Shaping a minibinder for ADP-ribose pyrophosphatase

The surface this binder covers on ADP-ribose pyrophosphatase from Bacillota comprises an exposed strand rich in aromatic side chains, neighbouring strands and loops, and the start of a helix. The 69-residue binder lays its third strand along the exposed one and rests its first helix beside it. Every structure and binding outcome here comes from computation rather than experiment.

Target sequence: MRRDNLVQEWSAGGIIFYGERVLVLSNHRGDTVFPKGHLEVGETPEQAALREVEEEAGIRPEIVSPLGTTEYEFYLPVDRTRRHKTVHWYLMKARDAVVKCDGYEIRSGRYISVTEALRLLTYDLDREKLNMAQEVWLRNRNIN

Starting binder: MKPRYPPWVRSRHDPATGIYYVLAQDSNGDIYEFSGRGSAKDLIHALLDEFGDFLSDSIKAEFERVLAQ

A model of the two together, with the target as the first chain:
Amino acid sequence: MRRDNLVQEWSAGGIIFYGERVLVLSNHRGDTVFPKGHLEVGETPEQAALREVEEEAGIRPEIVSPLGTTEYEFYLPVDRTRRHKTVHWYLMKARDAVVKCDGYEIRSGRYISVTEALRLLTYDLDREKLNMAQEVWLRNRNIN
Amino acid sequence: MKPRYPPWVRSRHDPATGIYYVLAQDSNGDIYEFSGRGSAKDLIHALLDEFGDFLSDSIKAEFERVLAQ
Repeated sequence: MRRDNLVQEWSAGGIIFYGERVLVLSNHRGDTVFPKGHLEVGETPEQAALREVEEEAGIRPEIVSPLGTTEYEFYLPVDRTRRHKTVHWYLMKARDAVVKCDGYEIRSGRYISVTEALRLLTYDLDREKLNMAQEVWLRNRNIN
Repeated sequence: MKPRYPPWVRSRHDPATGIYYVLAQDSNGDIYEFSGRGSAKDLIHALLDEFGDFLSDSIKAEFERVLAQ
């Protein structure tokens, strides 16, 4: 295993609730996903998550709590690099149900029930994060 | 002129760790490796989303074909 070519990649995203509903986006490939993207120089993961949610869904939610990370490794033959990708996830609360997507990379966004989101989400890891998010959301709702 | 290869993707799941390992070859014979928790589809989507510009056209097409199944 080559260790001297490991490149770290950082992204952040949000799982956003409005009441009992969670925001999902439809991307240009027709996948149902949560908003996320790369950290910019000087950003904390929280700042990046909020910026990406605003860029992709047109909303400015508040962060309720962290939801941990998802991680991947890739080897890319074109530049002979091995990359370790970490995505920081945050549970967020929306102020209203208004969504305005960019219309190019993200075709649409809408708030749907958790049951429907679990059925429609394209990726198993997103479903796992939603289950974690709902557990935390229900606990925090009882406190707030 | 390099020989052309039929592209392919295969995966293995380690049930002890929950890690999927995906190996793929493009039409030039270049090998891509990726791993992580989740399904092989999760890993392929992550690679396309994040590193699509680093992928040859033939492997992107094969990844899209696999995802459509």

Each candidate makes swaps in the working design, the best binder so far, and is compared with it.

Q: Binder His45 hydrogen-bonds to target Tyr123, while Phe54 lies against target Leu76, Val78 and Asp79. What happens with His45 to Trp plus Phe54 to Tyr?

A: Predicted binding is about the same, and neither swap is kept. Trp45 adds contacts with target Asp31, Val33 and Lys36, while Tyr54 loses Asp79. Touching more of the target need not help.

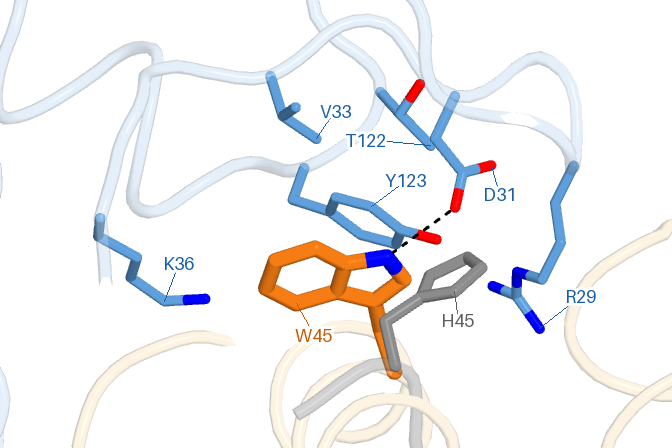
His45 to Trp, with the old side chain gray, the new one orange, and target residues including Asp31 and Tyr123 blue. The close-ups each come from a single predicted structure, whose polar contacts are dashed; the text follows the consensus of the predictions, so the two can differ.

Q: Phe34, in the binder's third strand, rests on target Phe74. How does Phe34 to Met fare?

A: The modelled interface improves greatly, and this becomes the working design. Met34 touches the same Phe74, so the contacts do not explain the gain. A flexible side chain may fit there more easily than a rigid ring.

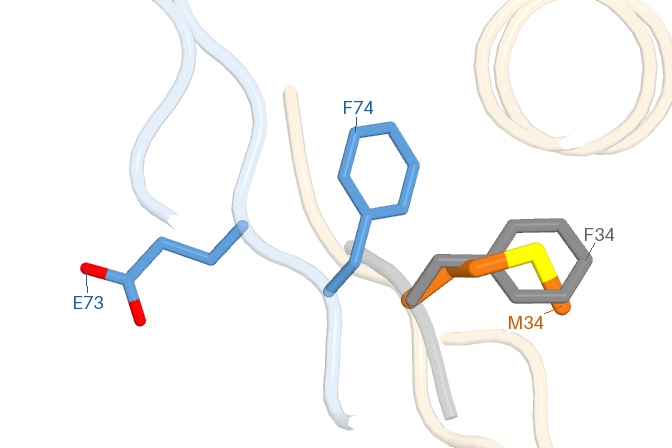
Phe34 to Met beside target Glu73 and Phe74.

Q: Gly18, in the second strand, has no stable target contact, while Phe51, in the first helix, meets target Glu9, Phe74, Leu76 and Arg83. What of Gly18 to Asp with Phe51 to Tyr?

A: The pair is predicted to boost binding, and both swaps carry forward. Tyr51 keeps those neighbours and adds a hydrogen bond to Glu9, while binder Ser39 gains one to target Asp124. The new hydroxyl is a plausible cause, though neither swap is tested alone.

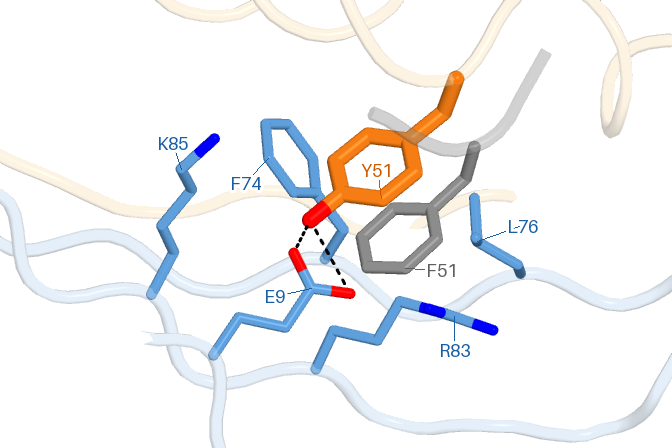
Phe51 to Tyr among target Glu9, Phe74, Leu76 and Arg83.

Q: Leu48, in the first helix, leans against target Arg29. What does Leu48 to Asp do?

A: The modelled interface deteriorates, so leucine stays. Despite its opposite charge, Asp48 hardly reaches Arg29. Nonpolar packing along the arginine probably matters more at this position.

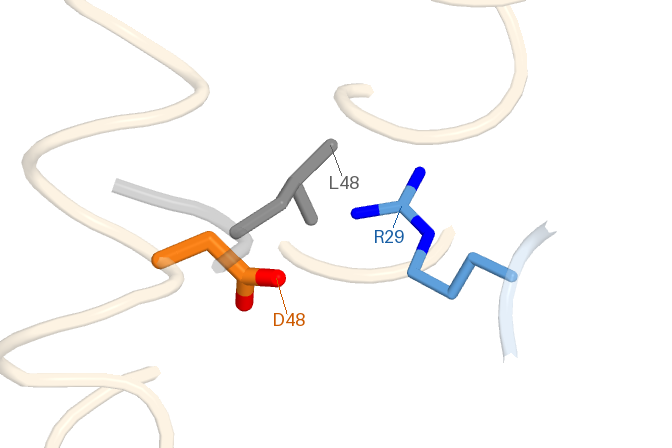
Leu48 to Asp beside target Arg29.

Q: Glu64, in the second helix, forms a salt bridge with target Arg29. What follows from Glu64 to Gln?

A: The swap is predicted to diminish binding and is dropped. Gln64, similar in size but neutral, makes no lasting target contact, suggesting that charge holds this pairing together.

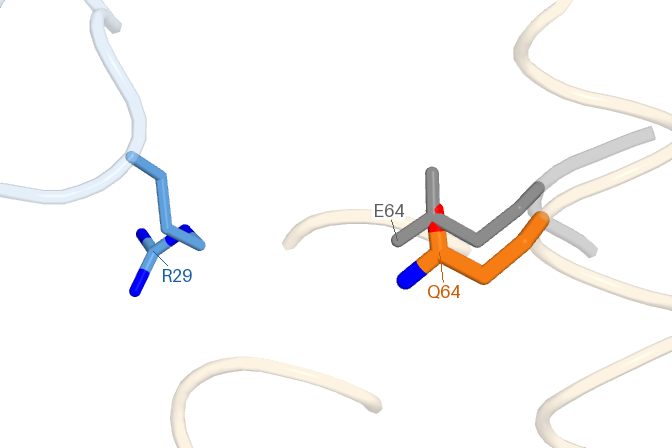
Glu64 to Gln near target Arg29.

Q: Gly36, in the third strand, only grazes target Glu71. How does Gly36 to Leu turn out?

A: The modelled interface deteriorates, and glycine remains. Leu36 reaches target Tyr72 and Leu125, but binder Arg37 loses Leu125 and binder Tyr51 loses target Leu76 and Arg83. The added bulk may shift how the binder sits.

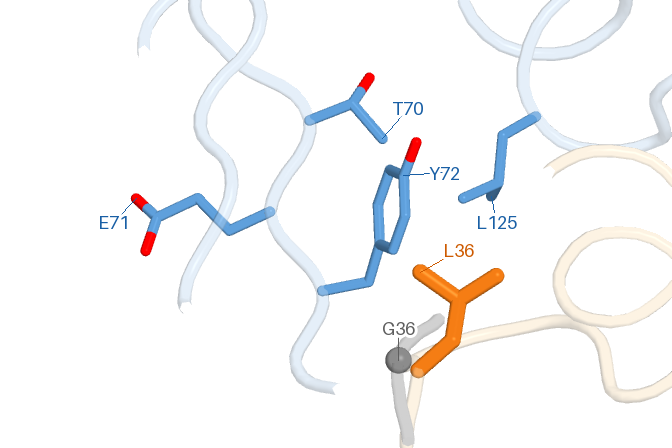
Gly36 to Leu with target Glu71, Tyr72 and Leu125.

Q: Binder Asp49 hydrogen-bonds to target Asn27 and Tyr123 and, like Glu64, pairs with target Arg29. What comes of Asp49 to Ala with Glu64 to Leu?

A: Predicted binding diminishes sharply, and both are discarded. Ala49 only brushes Arg29 and Tyr123, and Leu64 has no stable partner. Stripping this polar network is the likely cost, although each swap's share is unknown.

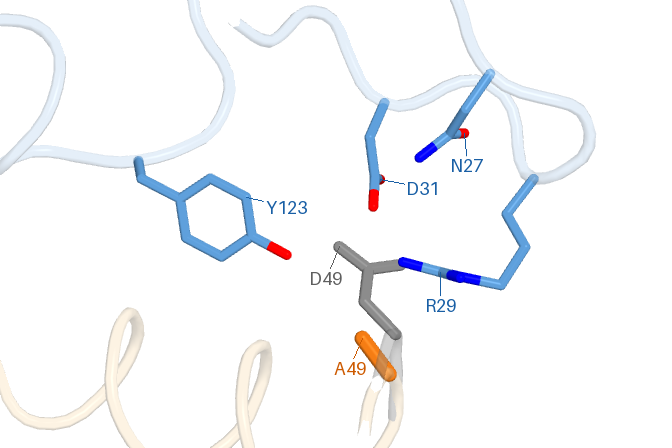
Asp49 to Ala among target Asn27, Arg29, Asp31 and Tyr123.

Q: Binder Ser35 pairs backbone to backbone with target Glu73. Does Ser35 to Asn change anything?

A: The modelled interface deteriorates, so serine stays. Asn35 keeps the pairing and adds a hydrogen bond to Glu73, but binder Ala46 loses its bond to target Tyr123, and binder Asp49 its salt bridge to target Arg29. Those distant losses may outweigh the local gain.

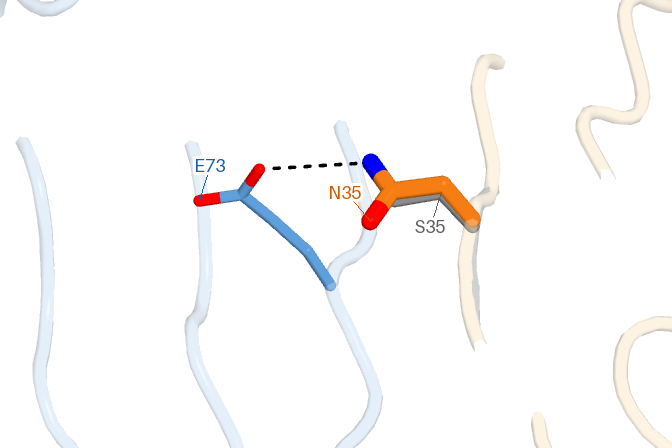
Ser35 to Asn beside target Glu73.

Q: Asp42, in the first helix, touches target Tyr123 and hydrogen-bonds to the backbone of target Asp124 and Leu125, close to Asp124's negative charge. What does Asp42 to Asn bring?

A: It is predicted to diminish binding greatly and is rejected. Asn42 still touches Tyr123 but loses the backbone bonds. Backbone NH groups at the start of a helix welcome a well-placed carboxylate, which apparently outweighs the nearby repulsion.

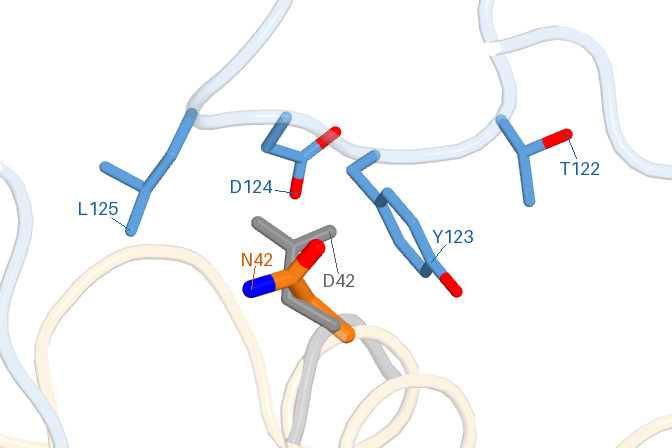
Asp42 to Asn with target Tyr123, Asp124 and Leu125.

Q: Binder Glu33 pairs with the backbone of target Tyr75 and forms a salt bridge with target Arg82, while Asp42 caps the target helix. What about Glu33 to Met with Asp42 to Lys?

A: The modelled interface deteriorates severely, and neither is kept. Met33 holds Tyr75 but loses Arg82, and Lys42 trades the cap for a salt bridge with target Glu128. Losing the cap probably contributes, as with asparagine, but the swaps' effects cannot be separated.

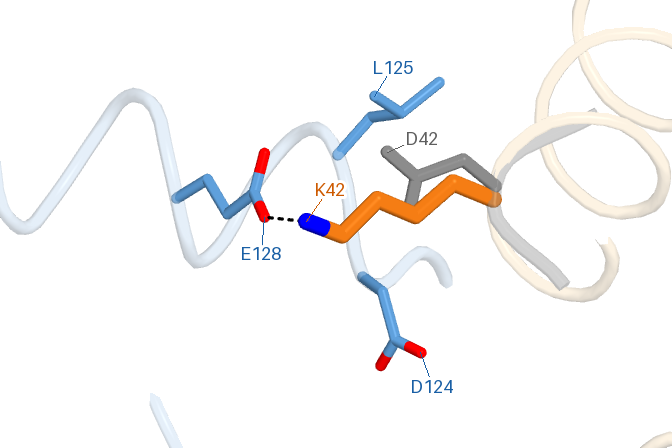
Asp42 to Lys near target Asp124, Leu125 and Glu128, with the old binder overlaid on the new pose.

Q: Binder Ser35 pairs with target Glu73, and Arg37, in a loop, touches target Leu125 and forms a salt bridge with target Glu128. How do Ser35 to Glu and Arg37 to Asn fare together?

A: Predicted binding falls steeply, leaving the working design unchanged. Glu35 keeps the backbone pairing but puts a like charge beside Glu73, while Asn37 loses the salt bridge and scarcely meets Leu125. Either change could be responsible.

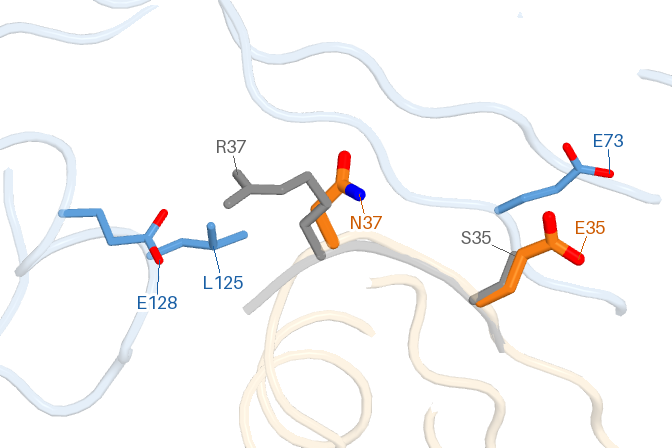
Ser35 to Glu and Arg37 to Asn with target Glu73, Leu125 and Glu128.

Q: Leu67, in the second helix, makes only glancing contact with target Arg29. What is the effect of Leu67 to Tyr?

A: The modelled interface deteriorates greatly, so leucine remains. Tyr67 has no persistent target contact, yet contacts around target Thr122 to Leu125 rearrange. Its own contacts do not explain so large a loss; perhaps the ring disturbs the binder's internal packing.

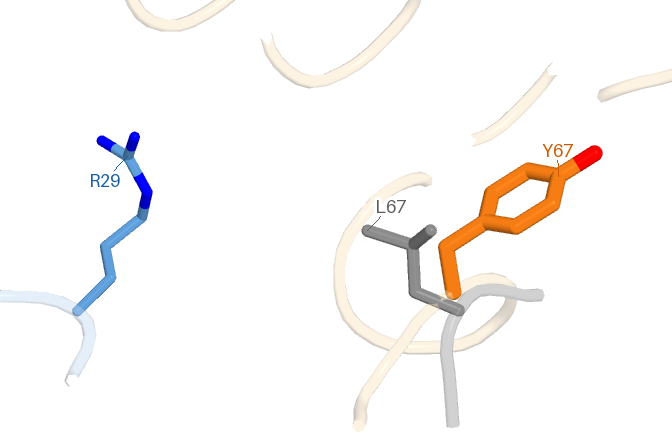
Leu67 to Tyr near target Arg29.

Q: Leu47, in the first helix, sits against target Phe74. What happens with Leu47 to Ala?

A: The modelled interface improves, and Ala47 joins the working design. It still touches Phe74, and the contacts offer no clear explanation. A smaller side chain may let the helix settle more comfortably against the ring.

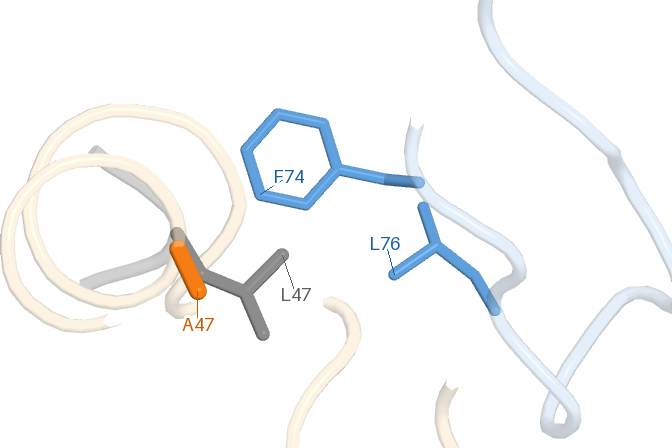
Leu47 to Ala beside target Phe74 and Leu76.

Q: Binder Arg37 lies against target Leu125 and pairs with target Glu128. Where does Arg37 to Tyr lead?

A: This candidate is predicted to bind less well and is set aside. Tyr37 preserves the Leu125 contact but not the salt bridge, which suggests that the positive charge is useful.

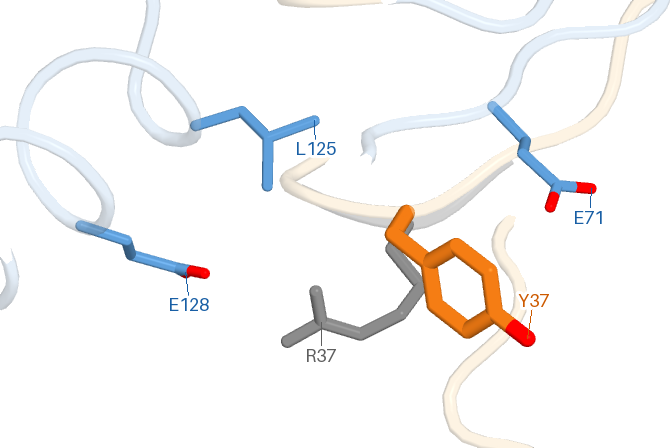
Arg37 to Tyr with target Glu71, Leu125 and Glu128.

Q: Binder Leu48 still rests against target Arg29. How does Leu48 to Ser compare?

A: The modelled interface deteriorates sharply, and the swap is dropped. Ser48 hardly meets Arg29, and the backbones of binder His45 and Ala46 lose their hydrogen bonds to target Tyr123. Leucine may help position this whole stretch of helix.

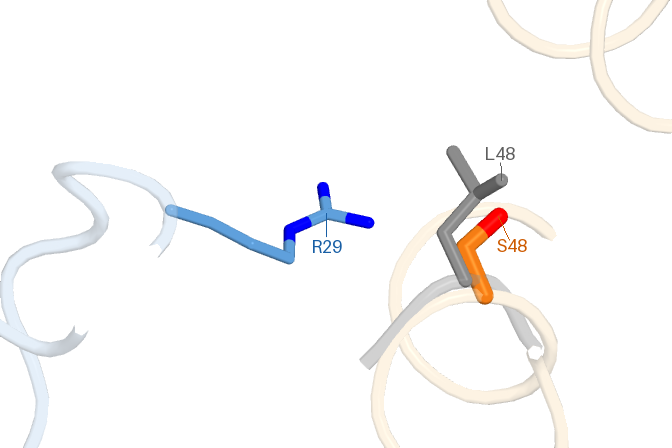
Leu48 to Ser beside target Arg29.

Q: Binder His45 now touches target Thr122 and Tyr123, bonding to the latter through its own backbone. What does His45 to Asn do?

A: The modelled interface holds roughly steady, and histidine stays. Asn45 loses Thr122 but keeps the packing and backbone bond with Tyr123. Together with the tryptophan candidate, this suggests a tolerant position.

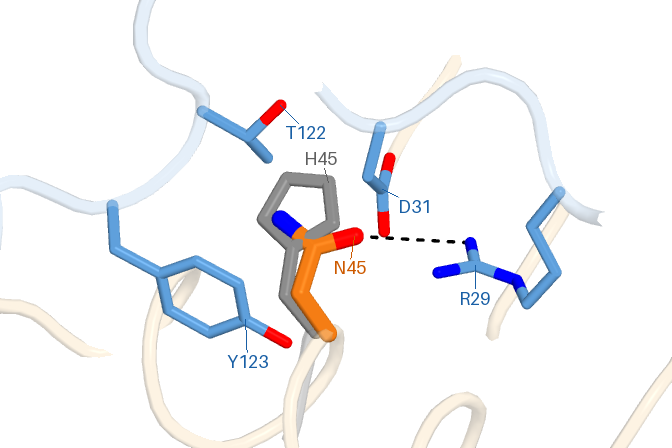
His45 to Asn near target Thr122 and Tyr123.

Q: At the contact between binder Leu48 and target Arg29, what comes of Leu48 to Phe?

A: Predicted binding diminishes, so leucine is retained. Phe48 makes no stable target contact, and binder Asp49 loses its hydrogen bonds to target Asn27 and Tyr123. Since aspartate and serine also fall short, the position seems to need leucine's shape as well as its nonpolar character.

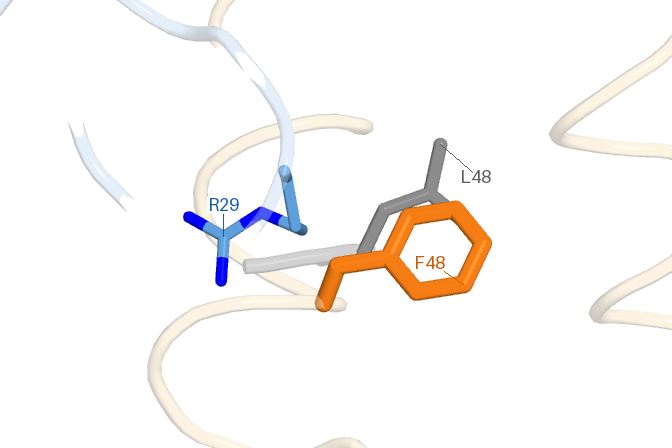
Leu48 to Phe near target Arg29.

Q: Binder Tyr32 touches target Pro77, while Ala46 touches target Phe74 and bonds through its backbone to target Tyr123. What follows from Tyr32 to Phe with Ala46 to Leu?

A: The modelled interface deteriorates, and neither carries forward. Phe32 adds target Phe74 and Leu76, and Leu46 adds packing against target Tyr72 and Tyr123, but binder Ala47, Tyr51 and Phe54 each lose contact with a target neighbour. Crowding from either swap is a possible cause.

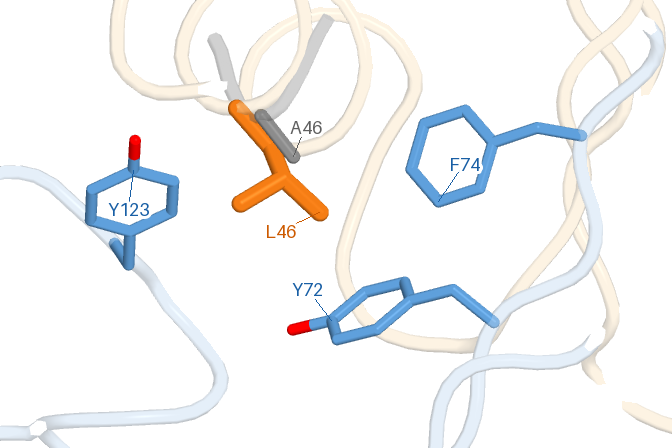
Ala46 to Leu among target Tyr72, Phe74 and Tyr123.

Q: Binder Asp42 accepts hydrogen bonds from the backbone of target Asp124 and Leu125. How does Asp42 to Glu fare?

A: It is predicted to diminish binding greatly, so aspartate stays. Glu42 keeps the charge and those bonds, but binder His45 and Ala46 lose their backbone bonds to target Tyr123. The longer side chain probably maintains the cap only by displacing the binder's helix.

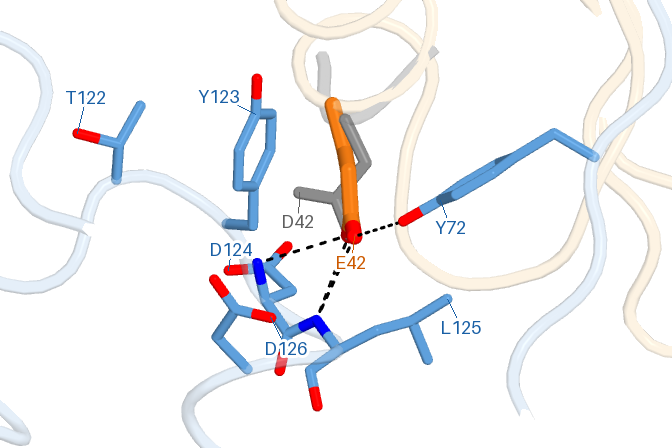
Asp42 to Glu with target Tyr123, Asp124 and Leu125.

The best design overall is the Leu47 to Ala candidate, which also carries Gly18 to Asp, Phe34 to Met and Phe51 to Tyr. Its interface is modelled with confidence, and it is predicted to bind far better than the starting binder.

Final binder: MKPRYPPWVRSRHDPATDIYYVLAQDSNGDIYEMSGRGSAKDLIHAALDEYGDFLSDSIKAEFERVLAQ

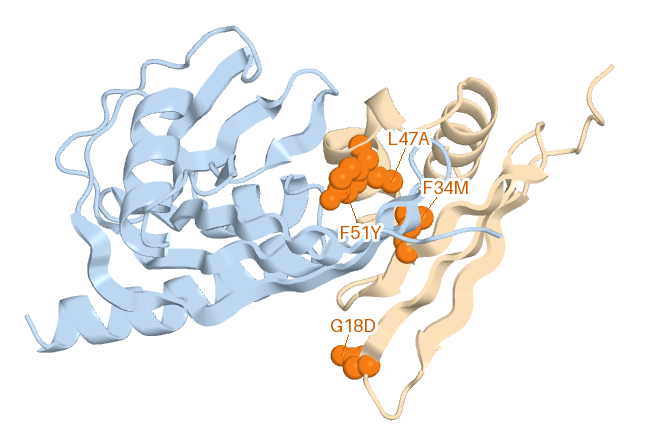
The whole final complex, with the target pale blue, the binder pale orange and side chains that differ from the start as orange spheres.

Against this target, the predictions favor a binder strand whose positions 33 and 35 pair with the backbone of target Tyr75 and Glu73. Around target Phe74 they prefer modest nonpolar side chains, with methionine at binder position 34 and alanine at 47. Binder Tyr51 and Phe54 cover target Leu76 and Arg83, and the tyrosine also bonds to target Glu9, though its benefit is seen only alongside Asp18.

The polar preferences are exacting. Binder position 42 needs both the charge and the short reach of aspartate to cap the target helix, with binder Arg37 pairing with target Glu128 nearby. Target Arg29 is best met by leucine at binder position 48 and acidic residues at 49 and 64, while position 45 appears to tolerate variety. The predictions disfavor removing those charges, replacing Ser35 with asparagine, and adding bulk at 36, 67 or possibly 46, even where the larger residue gains contacts of its own.